A helical minibinder against a Vibrionaceae toxin

An arginine stands at one edge of the binding site on this Vibrionaceae toxin, offering both a charged tip and a long stem to pack against. Beside it, helices and a short strand form a partly hydrophobic surface, the target of an 82-residue minibinder. All structures here are generated by a model, and all binding outcomes are computed from them rather than measured.

Target sequence: MSKYVLSTGAQTDLIDIRQYTLDKWGQVQWKGYFAELKSTMILLAENPAIGAKTLDLGDNYFRFPLKHHVIYYIQQPTQIVIVAVLGKSMSPQKHFEIIN

Starting binder: SMTLLEAHEIHKDAIGELKELKREKGQPDDAELARRLAEFKEVFVVVFFGKLGDEPVPEELFEELRRKADALVERVRELAAR

The predicted pose of the binder on its target:
């Protein structure tokens, strides 16, 4: 079974995206966009190689862009770890901890 | 009922205990810990994504999340005490 887990940072990112989207466009827009985010995380868990390597963050870091955000993840033997979901203009080094 | 932020805090606290164990004693080699961690993560994803998506989440799942978090932390603390 393909699995993914959310780091604490990715959880915070998703909470923030939800609040921003609800405040600006309302629940219908958030539910549609969250469905897209969730489907993408499932797709990445099933097909981890479709992301691009992000070598400036480390050897095992990958990224997958969506329209408004980029999903960052680490590939592990039996799962992926979603480490961040950042707006396309944000610096990944400033928004998640590598010490985990 | 459990809020989105409460679910996040439960996860953060339980995983924080595990991270501290790893920092102090290295990667644990314990089948029971691995089982409890897997069970906790499975329930957490269902609850957290339900709350993120503003979908109804049965109260039984909130209760289960608390039980699985407590069980995970209990095992972490047992291993830390060895």
């Amino acid at each position: 079974m393909s699995k993914y887990v959310l780091s604490t940072g990715a959880q915070t990112d998703l909470i923030d995206i939800r609040q921003y989207t609800l405040d600006k466009w309302g629940q219908v827009q958030w539910k549609g966009y969250f469905a897209e985010l969730k489907s993408t995380m499932i797709l990445l868990a099933e097909n981890p190689a479709i992301g691009a390597k992000t070598l400036d963050l480390g050897d095992n870091y990958f990224r997958f862009p969506l329209k408004h955000h980029v999903i960052y993840y680490i590939q592990q033997p039996t799962q992926i770890v979603i480490v961040a979901v950042l707006g396309k203009s944000m610096s990944p080094q400033k928004h998640f901890e590598i010490i985990n | 009922s459990m809020t989105l932020l409460e679910a996040h805090e439960i996860h953060k606290d339980a995983i924080g205990e595990l991270k501290e164990l790893k920092r102090e004693k290295g990667q644990p080699d314990d089948a029971e810990l691995a089982r409890r961690l897997a069970e906790f993560k499975e329930v957490f994803v269902v609850v957290f994504f339900g709350k993120l998506g503003d979908e109804p989440v049965p109260e039984e799942l909130f209760e289960e999340l608390r039980r699985k978090a407590d069980a995970l932390v209990e095992r972490v603390r047992e291993l830390a005490a060895r």

The binder's first helix lies along target Thr8, Gln11 and Ile15. Its second sets Phe48, Phe49 and Leu52 against a patch that includes target Leu6, Leu14 and Phe34, and the following loop reaches the arginine, Arg18. Each step mutates the parent sequence, the best design so far, and only improvements are carried forward.

The first step is K41I/D54A. Binder Lys41 rests against target Val5, and Asp54 forms a salt bridge with target Arg18. Following these mutations, the binder is predicted to bind far less tightly, and no reliable complex emerges. Each mutation strips a charge from the edge of the interface, and either could be responsible.

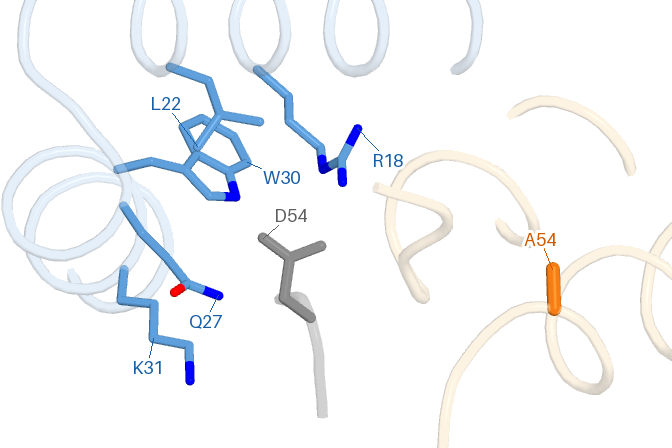
D54A, overlaid on the parent's pose, with the old side chain gray, the new one orange, and target residues including Arg18, Trp30 and Lys31 blue. These views use one predicted model apiece and draw its polar contacts as dashes; some don't hold up in repeat predictions, and the text doesn't count them.

Next comes L4P/K19S. Binder Leu4 lies against target Ile15 and Arg18, while Lys19 has no lasting contact. Relative to the parent sequence, the pair strengthens the predicted association, and both mutations are carried forward. Pro4 only grazes the same residues and Ser19 stays free. Binder Glu55 gains a salt bridge to target Lys31, while binder Leu5 and His11 lose packing. The new bridge may help, but contacts at the mutated positions do not explain the gain.

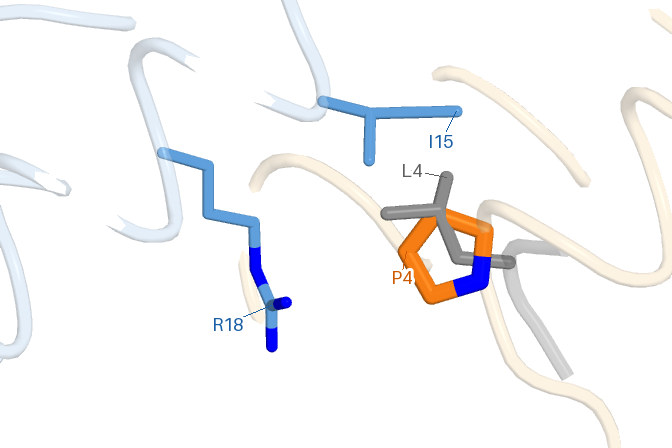
L4P beside target Ile15 and Arg18.

S19L/L52S changes the free Ser19 together with Leu52, which nestles among target Leu14, Ile15, Arg18 and Phe34 and hydrogen-bonds through its backbone to Arg18 and Trp30. Computationally, this binder compares very unfavorably with the parent sequence and cannot be placed with confidence. Serine is probably too small and polar to fill the leucine's hydrophobic niche, although S19L may contribute.

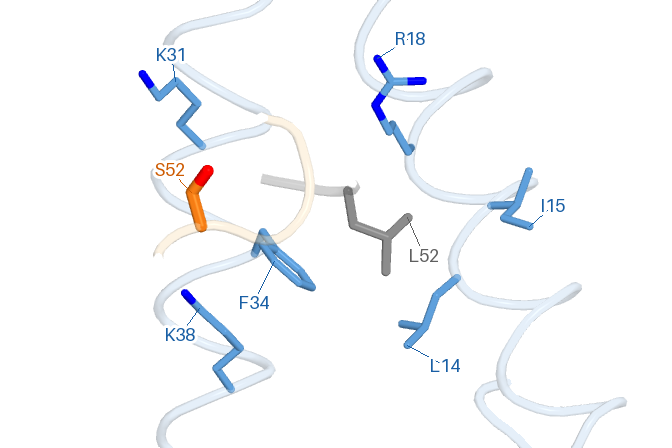
L52S, overlaid on the parent's pose, near target Leu14, Ile15, Arg18 and Phe34.

H8I/H11N/G53Y alters both helices. The binder's histidines hydrogen-bond to target Gln11, His8 also contacts target Thr8, Thr12 and Ile15, and Gly53 brushes target Trp30, Lys31 and Phe34. With these mutations, the binder is expected to hold the target far less tightly, and its position is uncertain. Isoleucine cannot reproduce a histidine's hydrogen bond, and tyrosine may not fit where glycine sits.

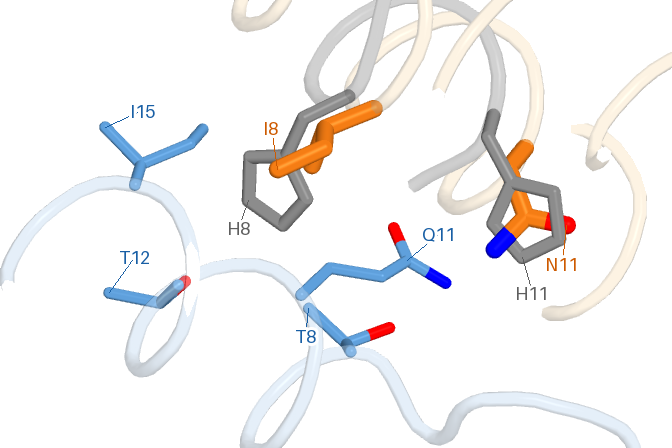
H8I/H11N with target Thr8, Gln11, Thr12 and Ile15.

In K22A/F48Y/E55K, the binder's Lys22 has no stable partner, Phe48 covers target Leu6, Gln11 and Ile15, and Glu55 pairs with target Lys31. The combination greatly weakens the modelled association, leaving no dependable structure. The charge reversal is a plausible cause, since it brings a lysine toward a positively charged part of the target, but its effect is not isolated.

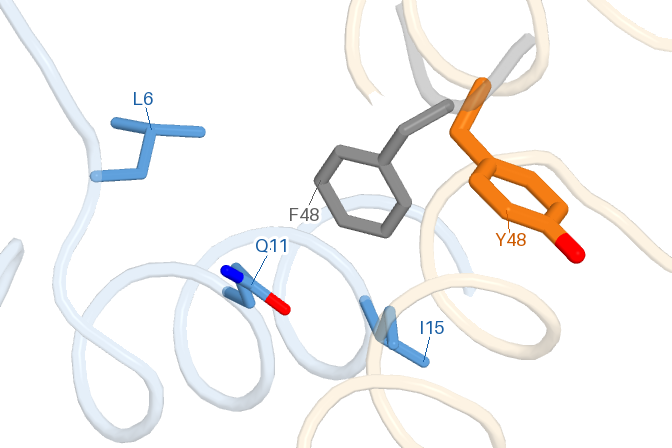
F48Y, overlaid on the parent's pose, with target Leu6, Gln11 and Ile15.

H8F/K22E/L52Y revisits binder His8, bonded to target Gln11, the unengaged Lys22, and Leu52, seated by target Leu14 and Phe34. In the computation, this variant binds much less favorably than the parent sequence and finds no convincing placement. Phenylalanine lacks histidine's polar nitrogens, and tyrosine may be too bulky for the leucine's niche.

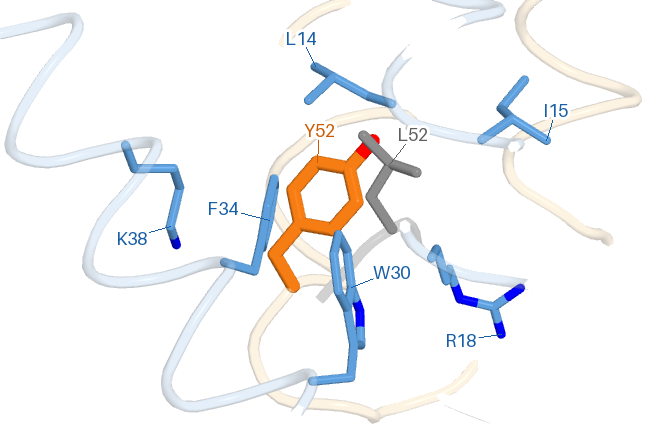
L52Y, overlaid on the parent's pose, near target Leu14, Arg18, Trp30 and Phe34.

The next step is H11K/F48Q/G53I. Binder His11 and Phe48 both meet target Gln11, the latter also covering target Leu6 and Ile15, while Gly53 skims the target around Phe34. After these changes, predicted binding is far looser, with no trustworthy contacts to inspect. Glutamine likely gives up the ring's hydrophobic packing, and a branched side chain at position 53 could crowd the target.

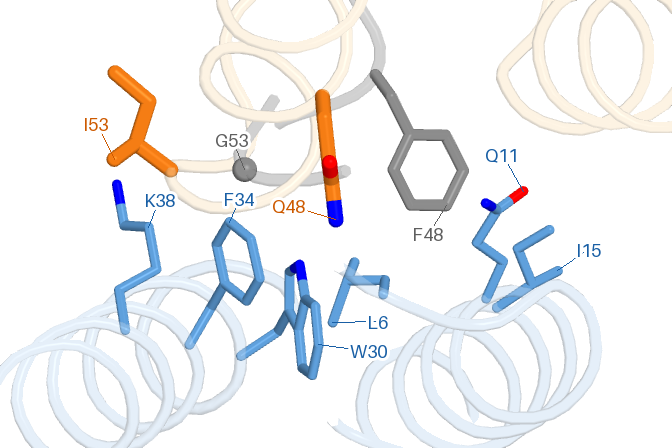
F48Q/G53I, overlaid on the parent's pose, near target Leu6, Gln11, Ile15 and Phe34.

K12R/F48Y/F49V changes binder Lys12, which lightly touches target Thr8, and two neighboring rings. Phe48 covers target Leu6, Gln11 and Ile15, and Phe49 spans target Tyr4, Leu6, Phe34 and Lys38. The predicted association is essentially unaltered, so the parent sequence stays. Arg12 settles against Thr8, and Tyr48 keeps the ring's contacts while hydrogen-bonding to the Gln11 backbone. Binder Leu5 regains target Ile15, but Val49 reaches only Phe34 and Lys38. The gains may offset valine's shorter reach.

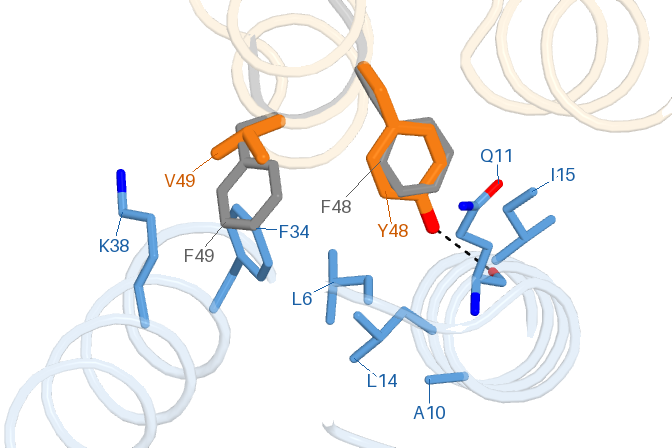
F48Y/F49V near target Leu6, Gln11, Ile15, Phe34 and Lys38.

K12I/S19R involves only peripheral binder residues, Lys12 at the fringe of target Thr8 and the unpartnered Ser19. Computationally, the variant binds far less favorably than the parent sequence, and the complex is poorly defined. The sparse original contacts do not account for so large a loss.

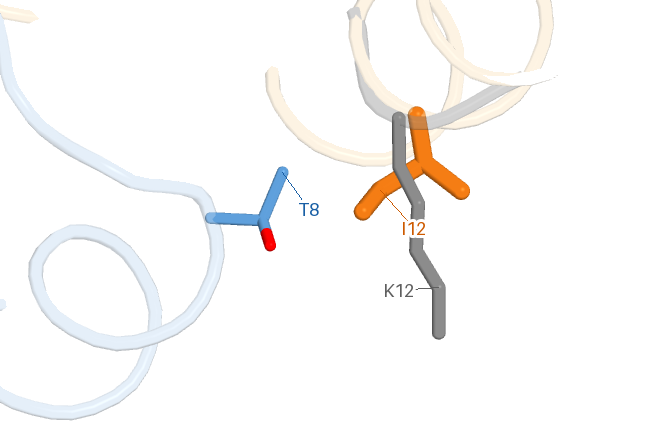
K12I, overlaid on the parent's pose, beside target Thr8.

In P4V/F49V/G53L, the binder's Pro4 grazes target Ile15 and Arg18, Phe49 links the target's strand to its Phe34 helix, and Gly53 lies just against that helix. Following these mutations, the binder is predicted to bind much less tightly. Val4 scarcely reaches Ile15, and Val49 keeps only Phe34. Leu53 presses on target Lys31 and Phe34, and binder Glu55 loses its bridge to Lys31. Since F49V is tolerated alongside K12R/F48Y, the loss may reflect bulk at position 53 or the absence of those compensating mutations.

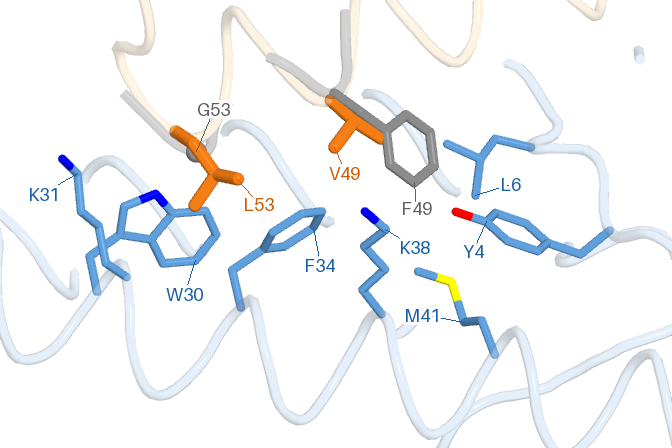
F49V/G53L near target Tyr4, Leu6, Lys31 and Phe34.

F44Y/E55K replaces binder Phe44, which leans on target Gln11, and Glu55, the partner of target Lys31. Relative to the parent sequence, the pair sharply weakens the computed association, and no credible arrangement results. E55K again accompanies a large loss, consistent with charge repulsion, though the added hydroxyl at position 44 could also matter.

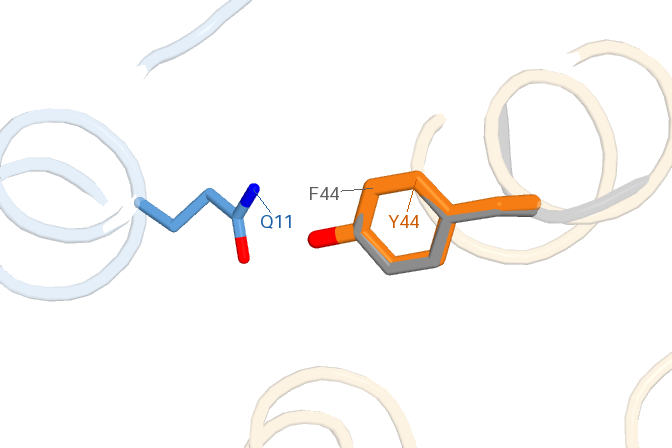
F44Y, overlaid on the parent's pose, beside target Gln11.

P4L/F44N/F49M acts on binder Pro4, near target Ile15 and Arg18; Phe44, against target Gln11; and Phe49, across target Tyr4, Leu6, Phe34 and Lys38. Computationally, this binder compares favorably with the parent sequence and takes its place. Leu4 restores packing against Ile15 and Arg18, Asn44 hydrogen-bonds to Gln11, and Met49 retains Leu6, Phe34 and Lys38. Binder Leu5 returns to target Ile15, His11 reaches target Ser7 and the Leu6 backbone, and Glu55 trades target Lys31 for Lys38. An amide may suit the target's glutamine better than a ring does, and flexible methionine may let the helices settle, but no single mutation can be credited.

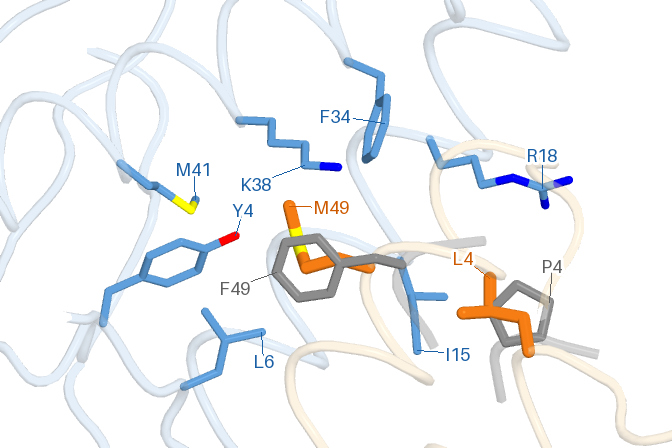
P4L/F49M near target Leu6, Ile15, Arg18, Phe34 and Lys38.

K41Y/N44V follows. In the new parent sequence, Lys41 touches target Val5 and hydrogen-bonds to the Leu6 backbone, while Asn44 bonds to target Gln11. With these mutations, the binder is expected to bind far less tightly. It shifts on the target, neither new residue keeps a steady contact, and binder His11 and Asp54 lose hydrogen bonds. The replaced polar side chains probably help hold the binder in register.

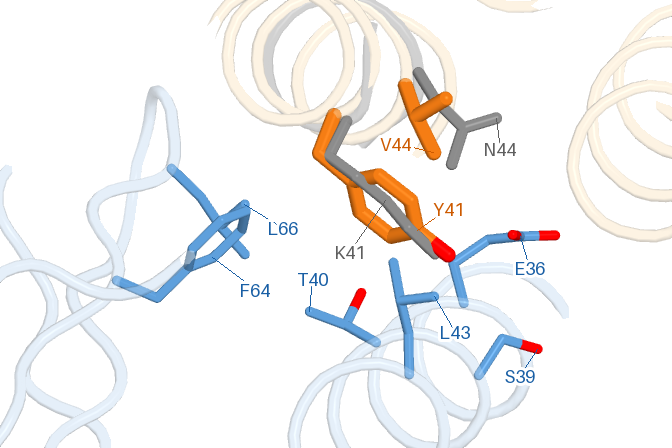
K41Y/N44V, with the parent overlaid on the variant's pose, near target Glu36, Ser39, Leu43 and Phe64.

S19T/E55Q makes two conservative changes. Binder Ser19 has no regular contact, whereas Glu55 lies against target Phe34 and forms a salt bridge with Lys38. The pair greatly weakens the predicted association. The binder moves, neither Thr19 nor Gln55 engages the target, and binder His11 and Lys41 release the target's Leu6 backbone. Glutamine has nearly glutamate's shape, which suggests that the charge matters, although an effect of S19T cannot be excluded.

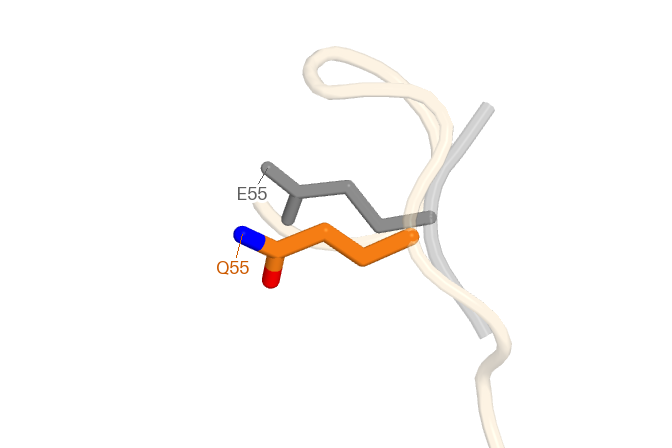
E55Q, with the parent overlaid on the variant's pose.

In L4H/D54I, the binder's Leu4 rests on target Ile15 and Arg18, while Asp54 pairs with Arg18 and makes a backbone hydrogen bond to target Lys31. Computationally, the variant binds comparably to the parent sequence, which is retained. His4 keeps Arg18, and Ile54 lies against target Gln27 and Trp30. Binder Leu52 gains target Ile15 as Phe48 loses target Leu14. New packing apparently makes up for the salt bridge, hinting that K41I may be the costlier half of the first step.

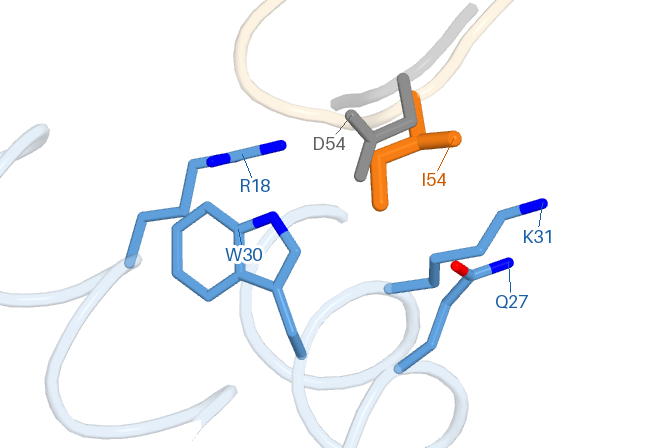
D54I with target Arg18, Gln27, Trp30 and Lys31.

K41E/M49V/E55Y changes binder Lys41, on the target's strand; Met49, among target Leu6, Phe34 and Lys38; and Glu55, paired with that same lysine. Following these mutations, binding is predicted to be far weaker, and the binder has no well-defined position. A reversed charge, a shorter hydrophobic side chain and the removal of a salt bridge could each contribute.

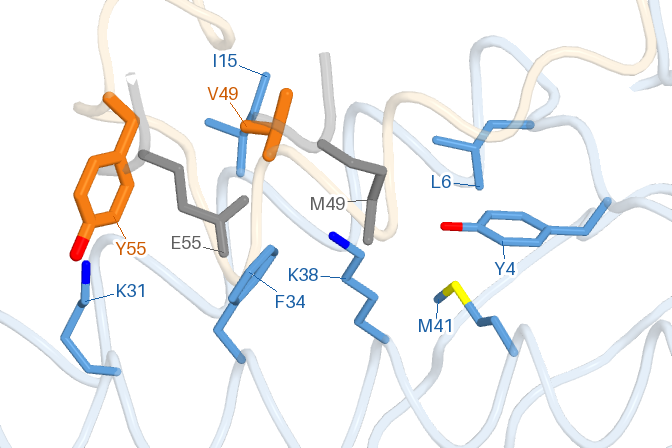
M49V/E55Y, overlaid on the parent's pose, near target Leu6, Lys31, Phe34 and Lys38.

The best design of the series is therefore the one produced by P4L/F44N/F49M. Because position 4 returns to leucine, it differs from the start only by K19S/F44N/F49M. It ranks far above the start in predicted binding, and its interface is modelled with confidence.

Final binder: SMTLLEAHEIHKDAIGELSELKREKGQPDDAELARRLAEFKEVNVVVFMGKLGDEPVPEELFEELRRKADALVERVRELAAR

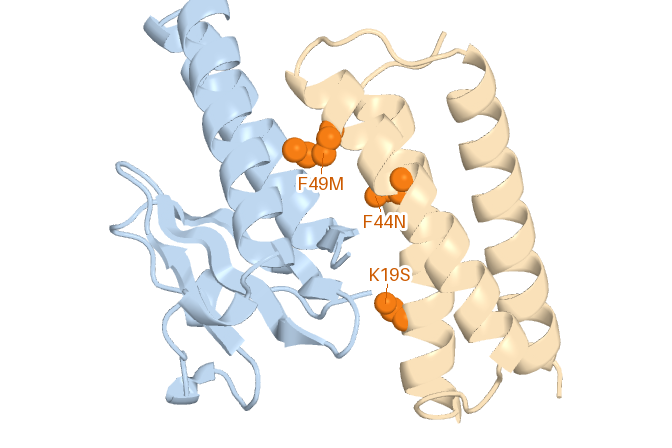
The whole final complex, with the target pale blue, the binder pale orange and the side chains that differ from the start as orange spheres.

Every step combines mutations, so the preferences of individual positions remain inferences. The predictions favor a hydrophobic center on the binder's second helix, covering target Leu6, Leu14, Ile15 and Phe34: an aromatic ring at 48, a long nonpolar side chain such as methionine at 49, and leucine at 52, followed by glycine. Around it they favor hydrogen-bonding residues, with binder His8 and Asn44 facing target Gln11, and His11 and Lys41 facing the target's Leu6 backbone. In the binder's loop, glutamate at 55 complements target Lys31 or Lys38.

Binder positions 4 and 54 appear more forgiving, and the salt bridge to target Arg18 seems replaceable by packing. The predictions argue against removing or reversing the charges at 41 and 55, adding bulk at 53, putting glutamine at 48, or exchanging Leu52 for a much smaller or larger residue. They also advise caution in replacing binder Ser19, since every variant that does so fares far worse, although no contact explains why.